# Mutating a nanobody against a fumarylacetoacetase-like protein

The target is a fumarylacetoacetase-like C-terminal domain-containing protein from Alphaproteobacteria.

Target sequence: MGREPGEFPLLFTRFANSQVGHNEPMLAPKESEKFDYEGELALIIGKSGKRICENKAMNYIAGYSCYNDGSVRDWQRHTSQFTAGKNFTGTGGFGPWMVSSDEINDPSELQIETRLNGTVMQSAPISDLVFNVPKLIAYISTFTELEPGDVIITGTTGGVGAARNPPVWMKAGDTVEVEISNIGTLVNPIHNAN

Starting nanobody, numbered sequentially along its chain: QVQLVESGGGLVQPGGSLRLSCAASRSISSSLYVGWYRQAPGKERESVASHFDGGPAYYADSVKGRFTISRDNAKNTVYLQMNSLKPEDTAVYYCTTYDTKTRQNSWGQGTQVTVSS

Every structure and binding outcome here comes from computation, not from experiment.

## Round 1: F52W/Y58E/Y98R/N105A

In the binder's CDR2, F52 rests against target N23, and Y58 against target E24 and P25. In CDR3, Y98 touches target T175 and hydrogen-bonds to E177, while N105 bonds to target N117. Is F52W/Y58E/Y98R/N105A worth pursuing for binding?

Prediction: No, it binds far worse, and the starting design remains the current lead. No reliable pose emerges. Glutamate near target E24 may be repelled, but any of the four mutations could be responsible.

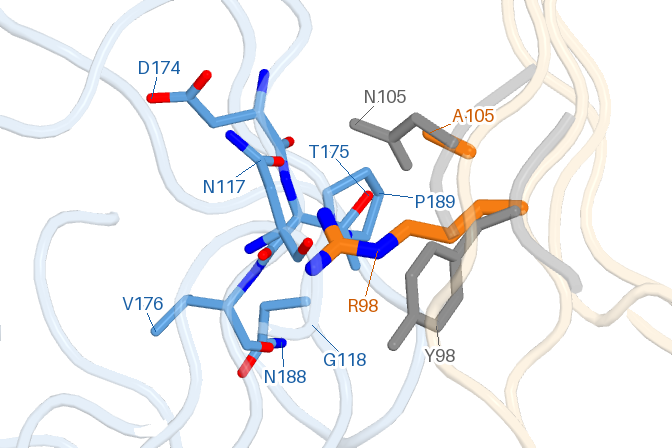
Y98R/N105A is overlaid on the starting pose, with old side chains gray, new ones orange and target residues, including N117 and T175, blue. The close-ups each come from a single predicted structure, whose polar contacts are dashed; some don't hold up in repeat predictions, and the text doesn't count them.

## Round 2: L32F/D53S/P56K/N105Q

Binder L32 in CDR1 and D53 and P56 in CDR2 make no lasting contact, while N105 bonds to target N117. Could L32F/D53S/P56K/N105Q give the binder a tighter hold?

Prediction: Yes, a tighter hold, and all four mutations enter the current lead. The longer Q105 hydrogen-bonds to target T175, K56 grazes target E24, and the unchanged F52 gains contact with target E24 and P25. Binder F32 and S53 find no steady partner. Removing an acid and adding a lysine may suit the acidic E24, though no single mutation can take the credit.

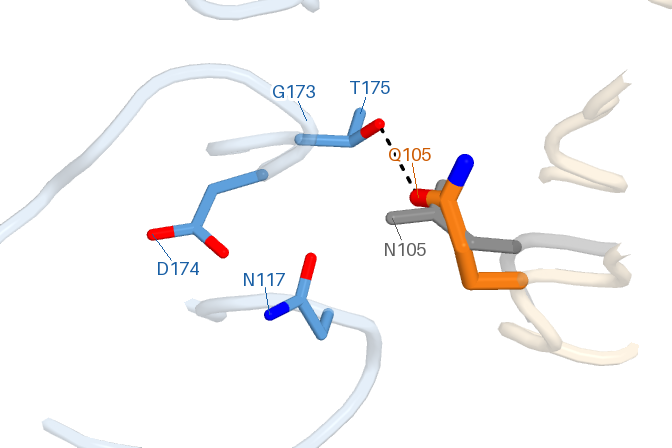
N105Q is shown with target N117, G173, D174 and T175.

## Round 3: Y33E/F52S/Y98W/R103W

Binder Y33, in CDR1, bonds to target T175 and leans on P189. F52 covers target N23, E24, P25 and P189, and Y98 spans target N117, G118, T175 and E177. In CDR3, R103 forms salt bridges with target E113 and E179. How would you describe the impact of Y33E/F52S/Y98W/R103W on binding?

Prediction: Strongly negative, most likely, so the lead stands. The variant cannot be placed with confidence. Losing two packed rings and the charge behind the salt bridges probably costs more than the tryptophans can repay.

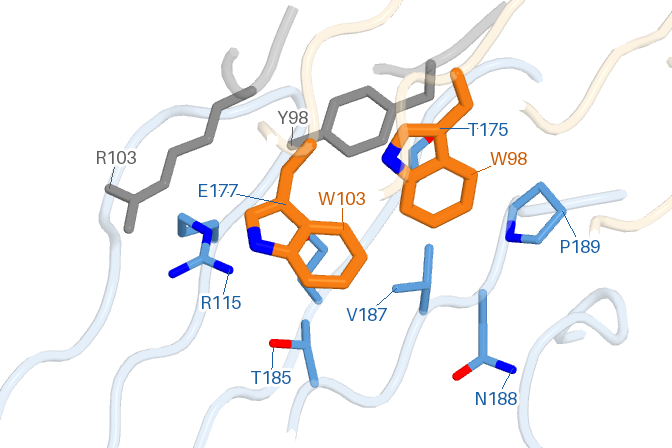
R103W and Y98W are laid onto the lead's pose near target R115, T175 and E177.

## Round 4: Y98Q/Q105H

These two CDR3 residues hydrogen-bond to the same strand, Y98 to target E177 and Q105 to target T175. True or false: relative to the current lead, Y98Q/Q105H would favor binding.

Prediction: False; it would greatly disfavor binding, and both mutations are dropped. The binder adopts another pose, with Q98 against target G149 and H105 lacking a steady partner. Glutamine can hydrogen-bond, but it may lack the reach and flat surface that tyrosine supplies.

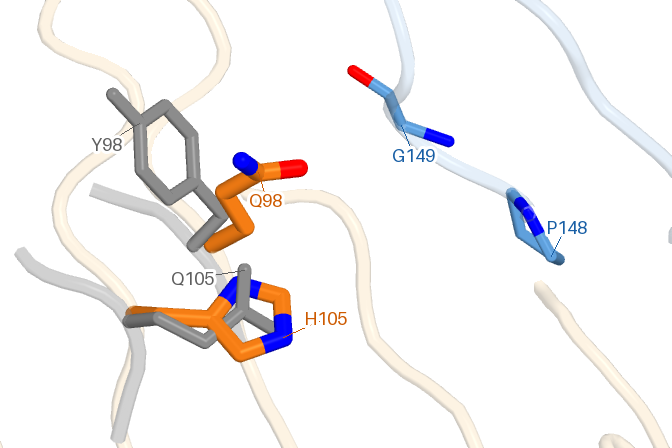
Y98Q/Q105H appears with target P148 and G149, the lead superimposed on the variant.

## Round 5: Y33W/T100H

Binder Y33 bonds to target T175 and lies against P189, while T100, in CDR3, touches target V187. Is Y33W/T100H a tighter or a looser binder than the current lead?

Prediction: Much looser, so the lead is kept. W33 retains both of the tyrosine's contacts, but H100 loses target V187. Threonine may fit beside that valine better than histidine does, or the bulkier tryptophan may crowd its surroundings. The contacts alone do not explain so large a drop.

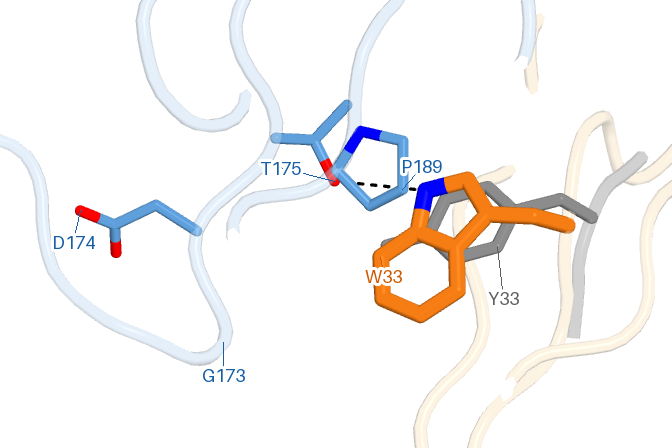
Y33W is shown with target G173, D174, T175 and P189.

## Round 6: F52L/Y98R

The ring of binder F52 spans the target's N23–P25 loop and P189, and Y98 both packs against target E177 and bonds to it. What consequence does F52L/Y98R have for binding?

Prediction: Binding becomes far weaker, and neither mutation is kept. The model finds no convincing arrangement. Arginine might look like a natural partner for target E177, yet both variants containing Y98R fare badly. A flexible charged chain may be a poor substitute for a ring, although Y98R is not tested alone.

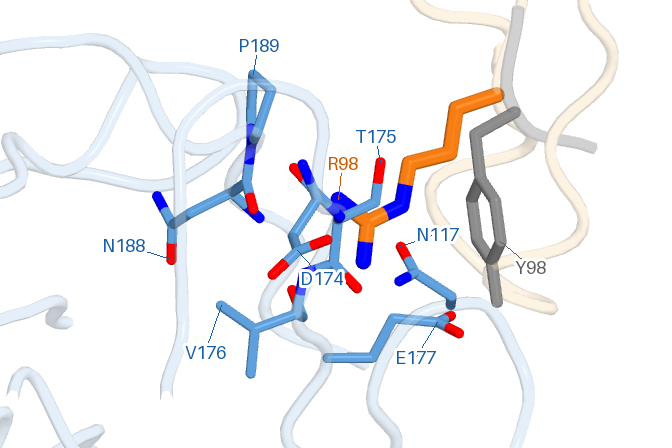
Y98R is laid onto the lead's pose beside target N117, T175 and E177.

## Round 7: Y58F/Y98F

Each mutation removes just a hydroxyl group. Binder Y58 lies on target E24 and P25, and Y98 hydrogen-bonds to target E177. Is Y58F/Y98F worth pursuing for binding?

Prediction: No, it binds worse, and both tyrosines stay. The pose changes, putting F58 against target G46, K47, I61 and A62 and leaving F98 without a stable contact. Since both rings survive, at least one hydroxyl seems to matter, plausibly the one that bonds to target E177.

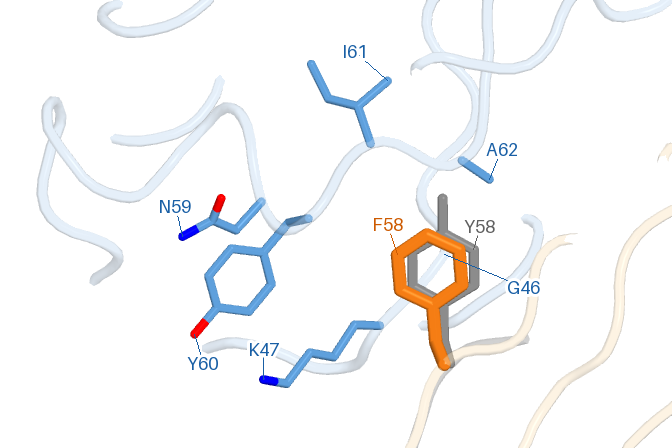
Y58F appears with target G46, K47, I61 and A62, the lead superimposed on the variant.

## Round 8: Y33R/S50T/F52R/Y98L

Binder S50, in CDR2, hydrogen-bonds to target H191. Y33 and F52 share target P189, and Y98 lies across target T175 and E177. Could Y33R/S50T/F52R/Y98L give the binder a tighter hold?

Prediction: No, a much looser hold, and the lead is unchanged. There is no dependable pose to inspect. Replacing three aromatic rings probably removes much of the packing surface, and leucine cannot supply the side-chain bond to target E177.

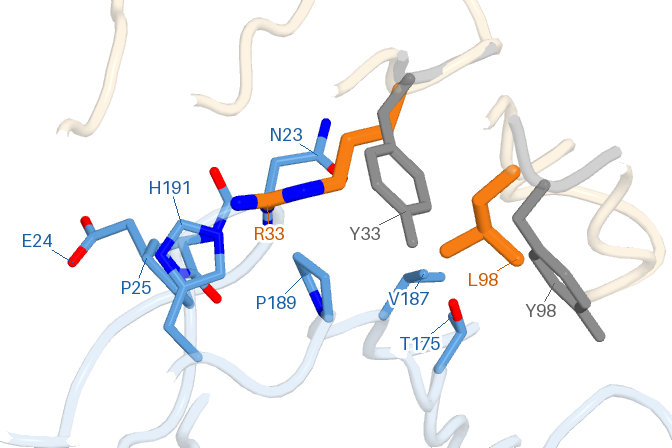
Y98L and Y33R are laid onto the lead's pose near target T175, V187 and P189.

## Round 9: F32L/S53E/K56P/Q105N

Binder F32 and S53 have no steady partners, K56 brushes target E24, and Q105 bonds to target T175. These mutations restore three starting residues and put an acid at position 53. How would you describe the impact of F32L/S53E/K56P/Q105N?

Prediction: Negative, most likely, so the lead holds. L32 touches target N23 and V187, N105 bonds to target N117 and the G173 backbone, and binder R45 gains a backbone bond to target N192. However, binder E53 and P56 make no lasting contact, and F52 loses target E24. New contacts evidently need not mean better predicted binding; the more negative CDR2 may outweigh them.

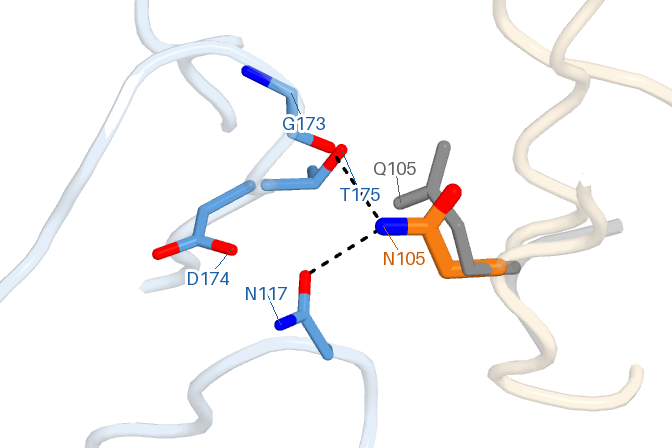
Q105N is shown with target N117, G173, D174 and T175.

## Round 10: F52L/Y58A

Both CDR2 rings rest on target E24 and P25, and F52 also reaches target N23 and P189. True or false: relative to the current lead, F52L/Y58A would favor binding.

Prediction: False; it would disfavor binding, and the rings are retained. L52 keeps only target N23 and P189, and A58 only target P25. Neither reaches target E24, which suggests that covering this loop takes broad side chains.

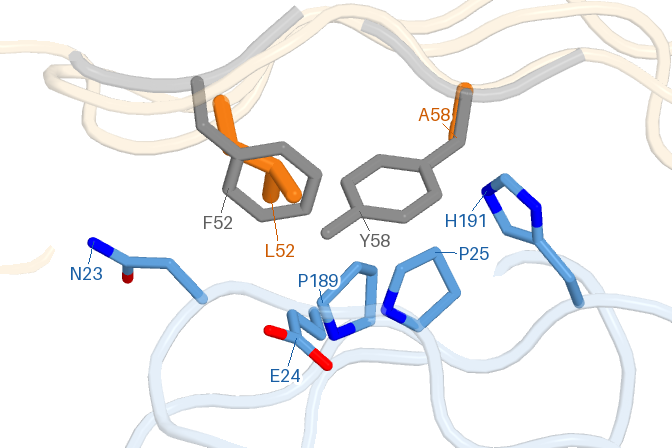
F52L/Y58A is shown with target N23, E24, P25 and P189.

## Round 11: F32T/Y33Q/R103S/Q105S

Binder F32 has no steady contact, Y33 and Q105 both bond to target T175, and R103 pairs with target E113 and E179 while lying against R115. Is F32T/Y33Q/R103S/Q105S a tighter or a looser binder than the current lead?

Prediction: Far looser, and the variant is set aside. Its placement is uncertain. Serine cannot form arginine's salt bridges and may be too short to replace glutamine, while the loss of the CDR1 rings could add to the cost.

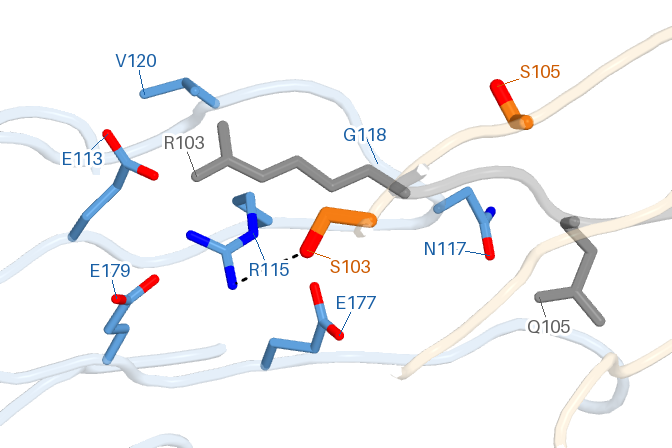
R103S/Q105S is shown with target E113, R115, N117 and E179.

## Round 12: G54N/A57I

Binder G54 and A57 are small CDR2 residues, and neither is in steady contact with the target. What consequence does G54N/A57I have for binding?

Prediction: Binding becomes stronger, and both mutations join the current lead. N54 now rests against target N23, while I57 finds no lasting partner. Asparagine offers a side chain where glycine has none, plausibly extending the binder's coverage of that loop. Isoleucine could help indirectly by shaping CDR2, so the credit belongs to the pair.

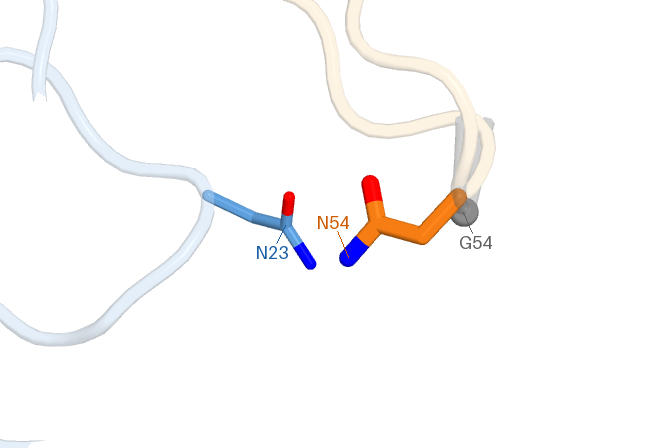
G54N is shown beside target N23.

## Round 13: N54D/Y58M

In the current lead, N54 touches target N23, and Y58 covers target E24 and P25. Is N54D/Y58M worth pursuing for binding?

Prediction: No, it binds far worse, and the lead stays. D54 only skims target N23, and M58 keeps target P25 but loses E24. Binder Y98 gains target G118, but F32 loses a contact it has in the lead with target H22, and binder D61 loses its backbone bond to target N194. An acid near target E24 and the missing ring may both unsettle the fit.

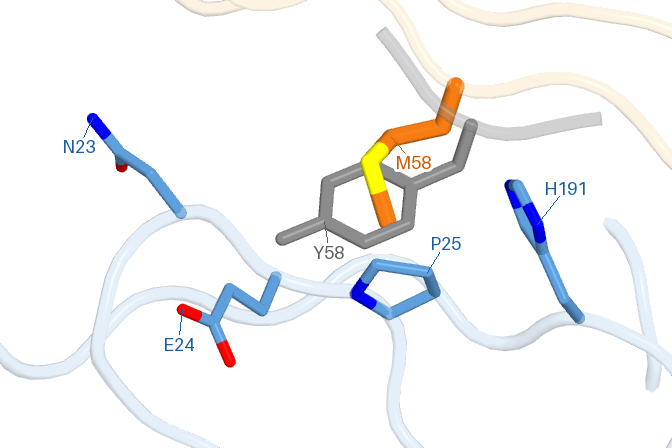
Y58M is shown with target N23, E24, P25 and H191.

## Round 14: Y98Q/Q105S

Binder Y98 lies against target N117, T175 and E177, bonding to the last, and Q105 bonds to target T175. Could Y98Q/Q105S give the binder a tighter hold?

Prediction: No, a far looser hold, so neither mutation carries forward. No trustworthy pose results. As in round 4, changing both positions goes badly even though the replacements can hydrogen-bond, suggesting that length and shape matter along this strand.

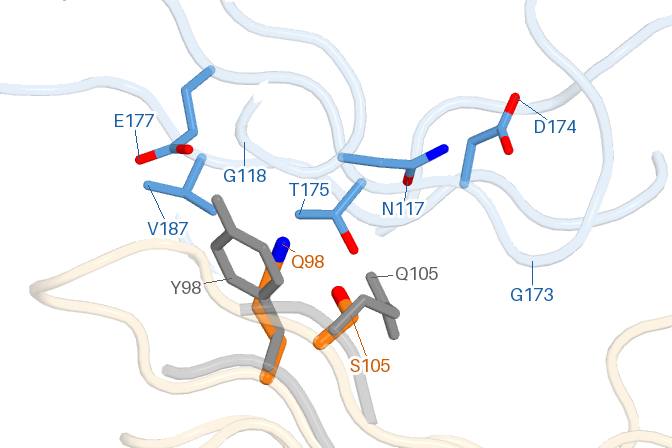
Y98Q/Q105S is laid onto the lead's pose near target N117, T175 and E177.

## Round 15: F32S/Q105L

Binder F32 by now nestles against target H22, N23 and V187, while Q105 keeps its bond to target T175. How would you describe the impact of F32S/Q105L?

Prediction: Strongly negative, most likely, and the lead is retained. The model cannot settle on a pose. Serine probably leaves the phenylalanine's space unfilled, and leucine has no polar group to offer target T175. Either loss could dominate.

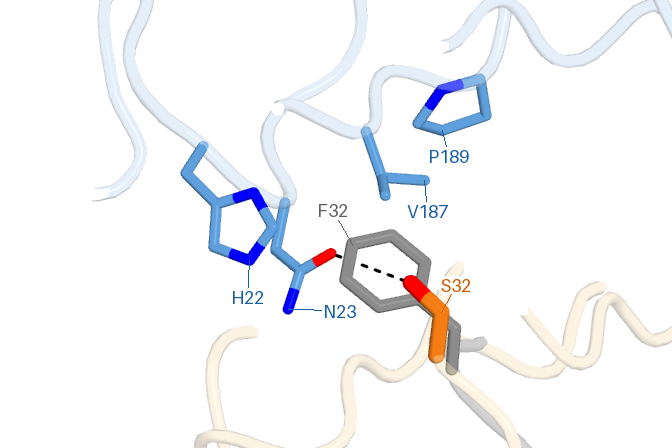
F32S is shown with target H22, N23, V187 and P189.

## Round 16: S50T/F52L/Y58F/R103F

Binder S50 bonds to target H191, F52 and Y58 cover the target's N23–P25 loop, and R103 forms a salt bridge with target E113 beside R115. True or false: relative to the current lead, S50T/F52L/Y58F/R103F would favor binding.

Prediction: False; it would greatly disfavor binding, and the lead stands. The binder relocates, with L52 on target M98 and S100, F58 grazing target D102, and F103 against target Q19, V20, G21 and F94. Binder T50 has no steady partner. Trading polar groups for hydrophobic ones may remove interactions that specify the original site.

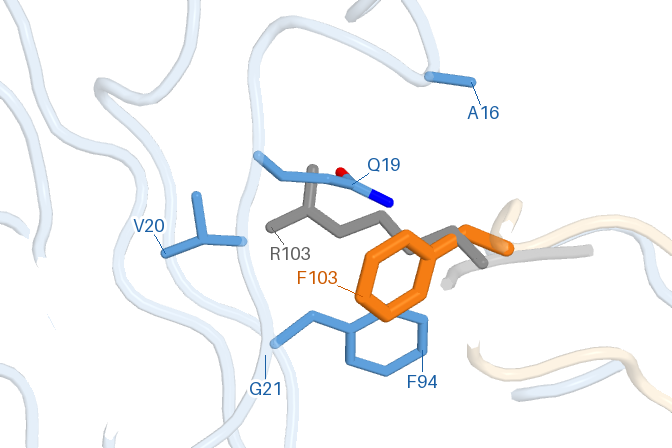
R103F appears with target Q19, V20, G21 and F94, the lead superimposed on the variant.

## The design carrying L32F/D53S/G54N/P56K/A57I/N105Q

The best design combines the mutations of rounds 2 and 12. It is predicted to bind far better than the starting nanobody, and its interface is modelled with confidence.

Final sequence: QVQLVESGGGLVQPGGSLRLSCAASRSISSSFYVGWYRQAPGKERESVASHFSNGKIYYADSVKGRFTISRDNAKNTVYLQMNSLKPEDTAVYYCTTYDTKTRQQSWGQGTQVTVSS

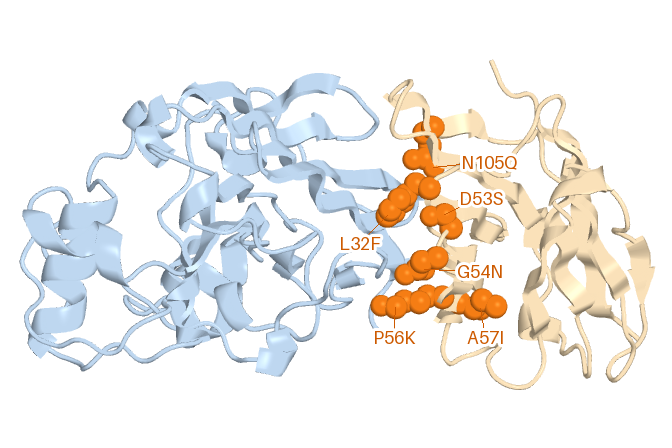
The whole complex shows the target in pale blue and the binder in pale orange, with side chains that differ from the start as orange spheres.

## What does this target want from a binder?

Around the target's H22–P25 loop, the predictions favor aromatic rings at binder positions 32, 52 and 58. They also favor a CDR2 with neutral residues at 53 and 54 and a lysine at 56, which forms a salt bridge with target E24 in the final model.

Along the target's strands, they favor side chains that combine packing or reach with well-placed polar groups: Y33 and Q105 for target T175, Y98 for target E177, and R103 for target E113. The smaller S50 and T100 meet target H191 and V187, respectively. The binder's framework adds contacts through Y37, S47, D61 and W107, although no round tests them.

The predictions argue against shrinking the rings, adding acids to CDR2, or replacing Y98 or R103. Every round changes several residues, so these preferences are inferred from combinations. Both predicted gains leave the contacting rings intact and mostly alter CDR positions that have no steady contact beforehand.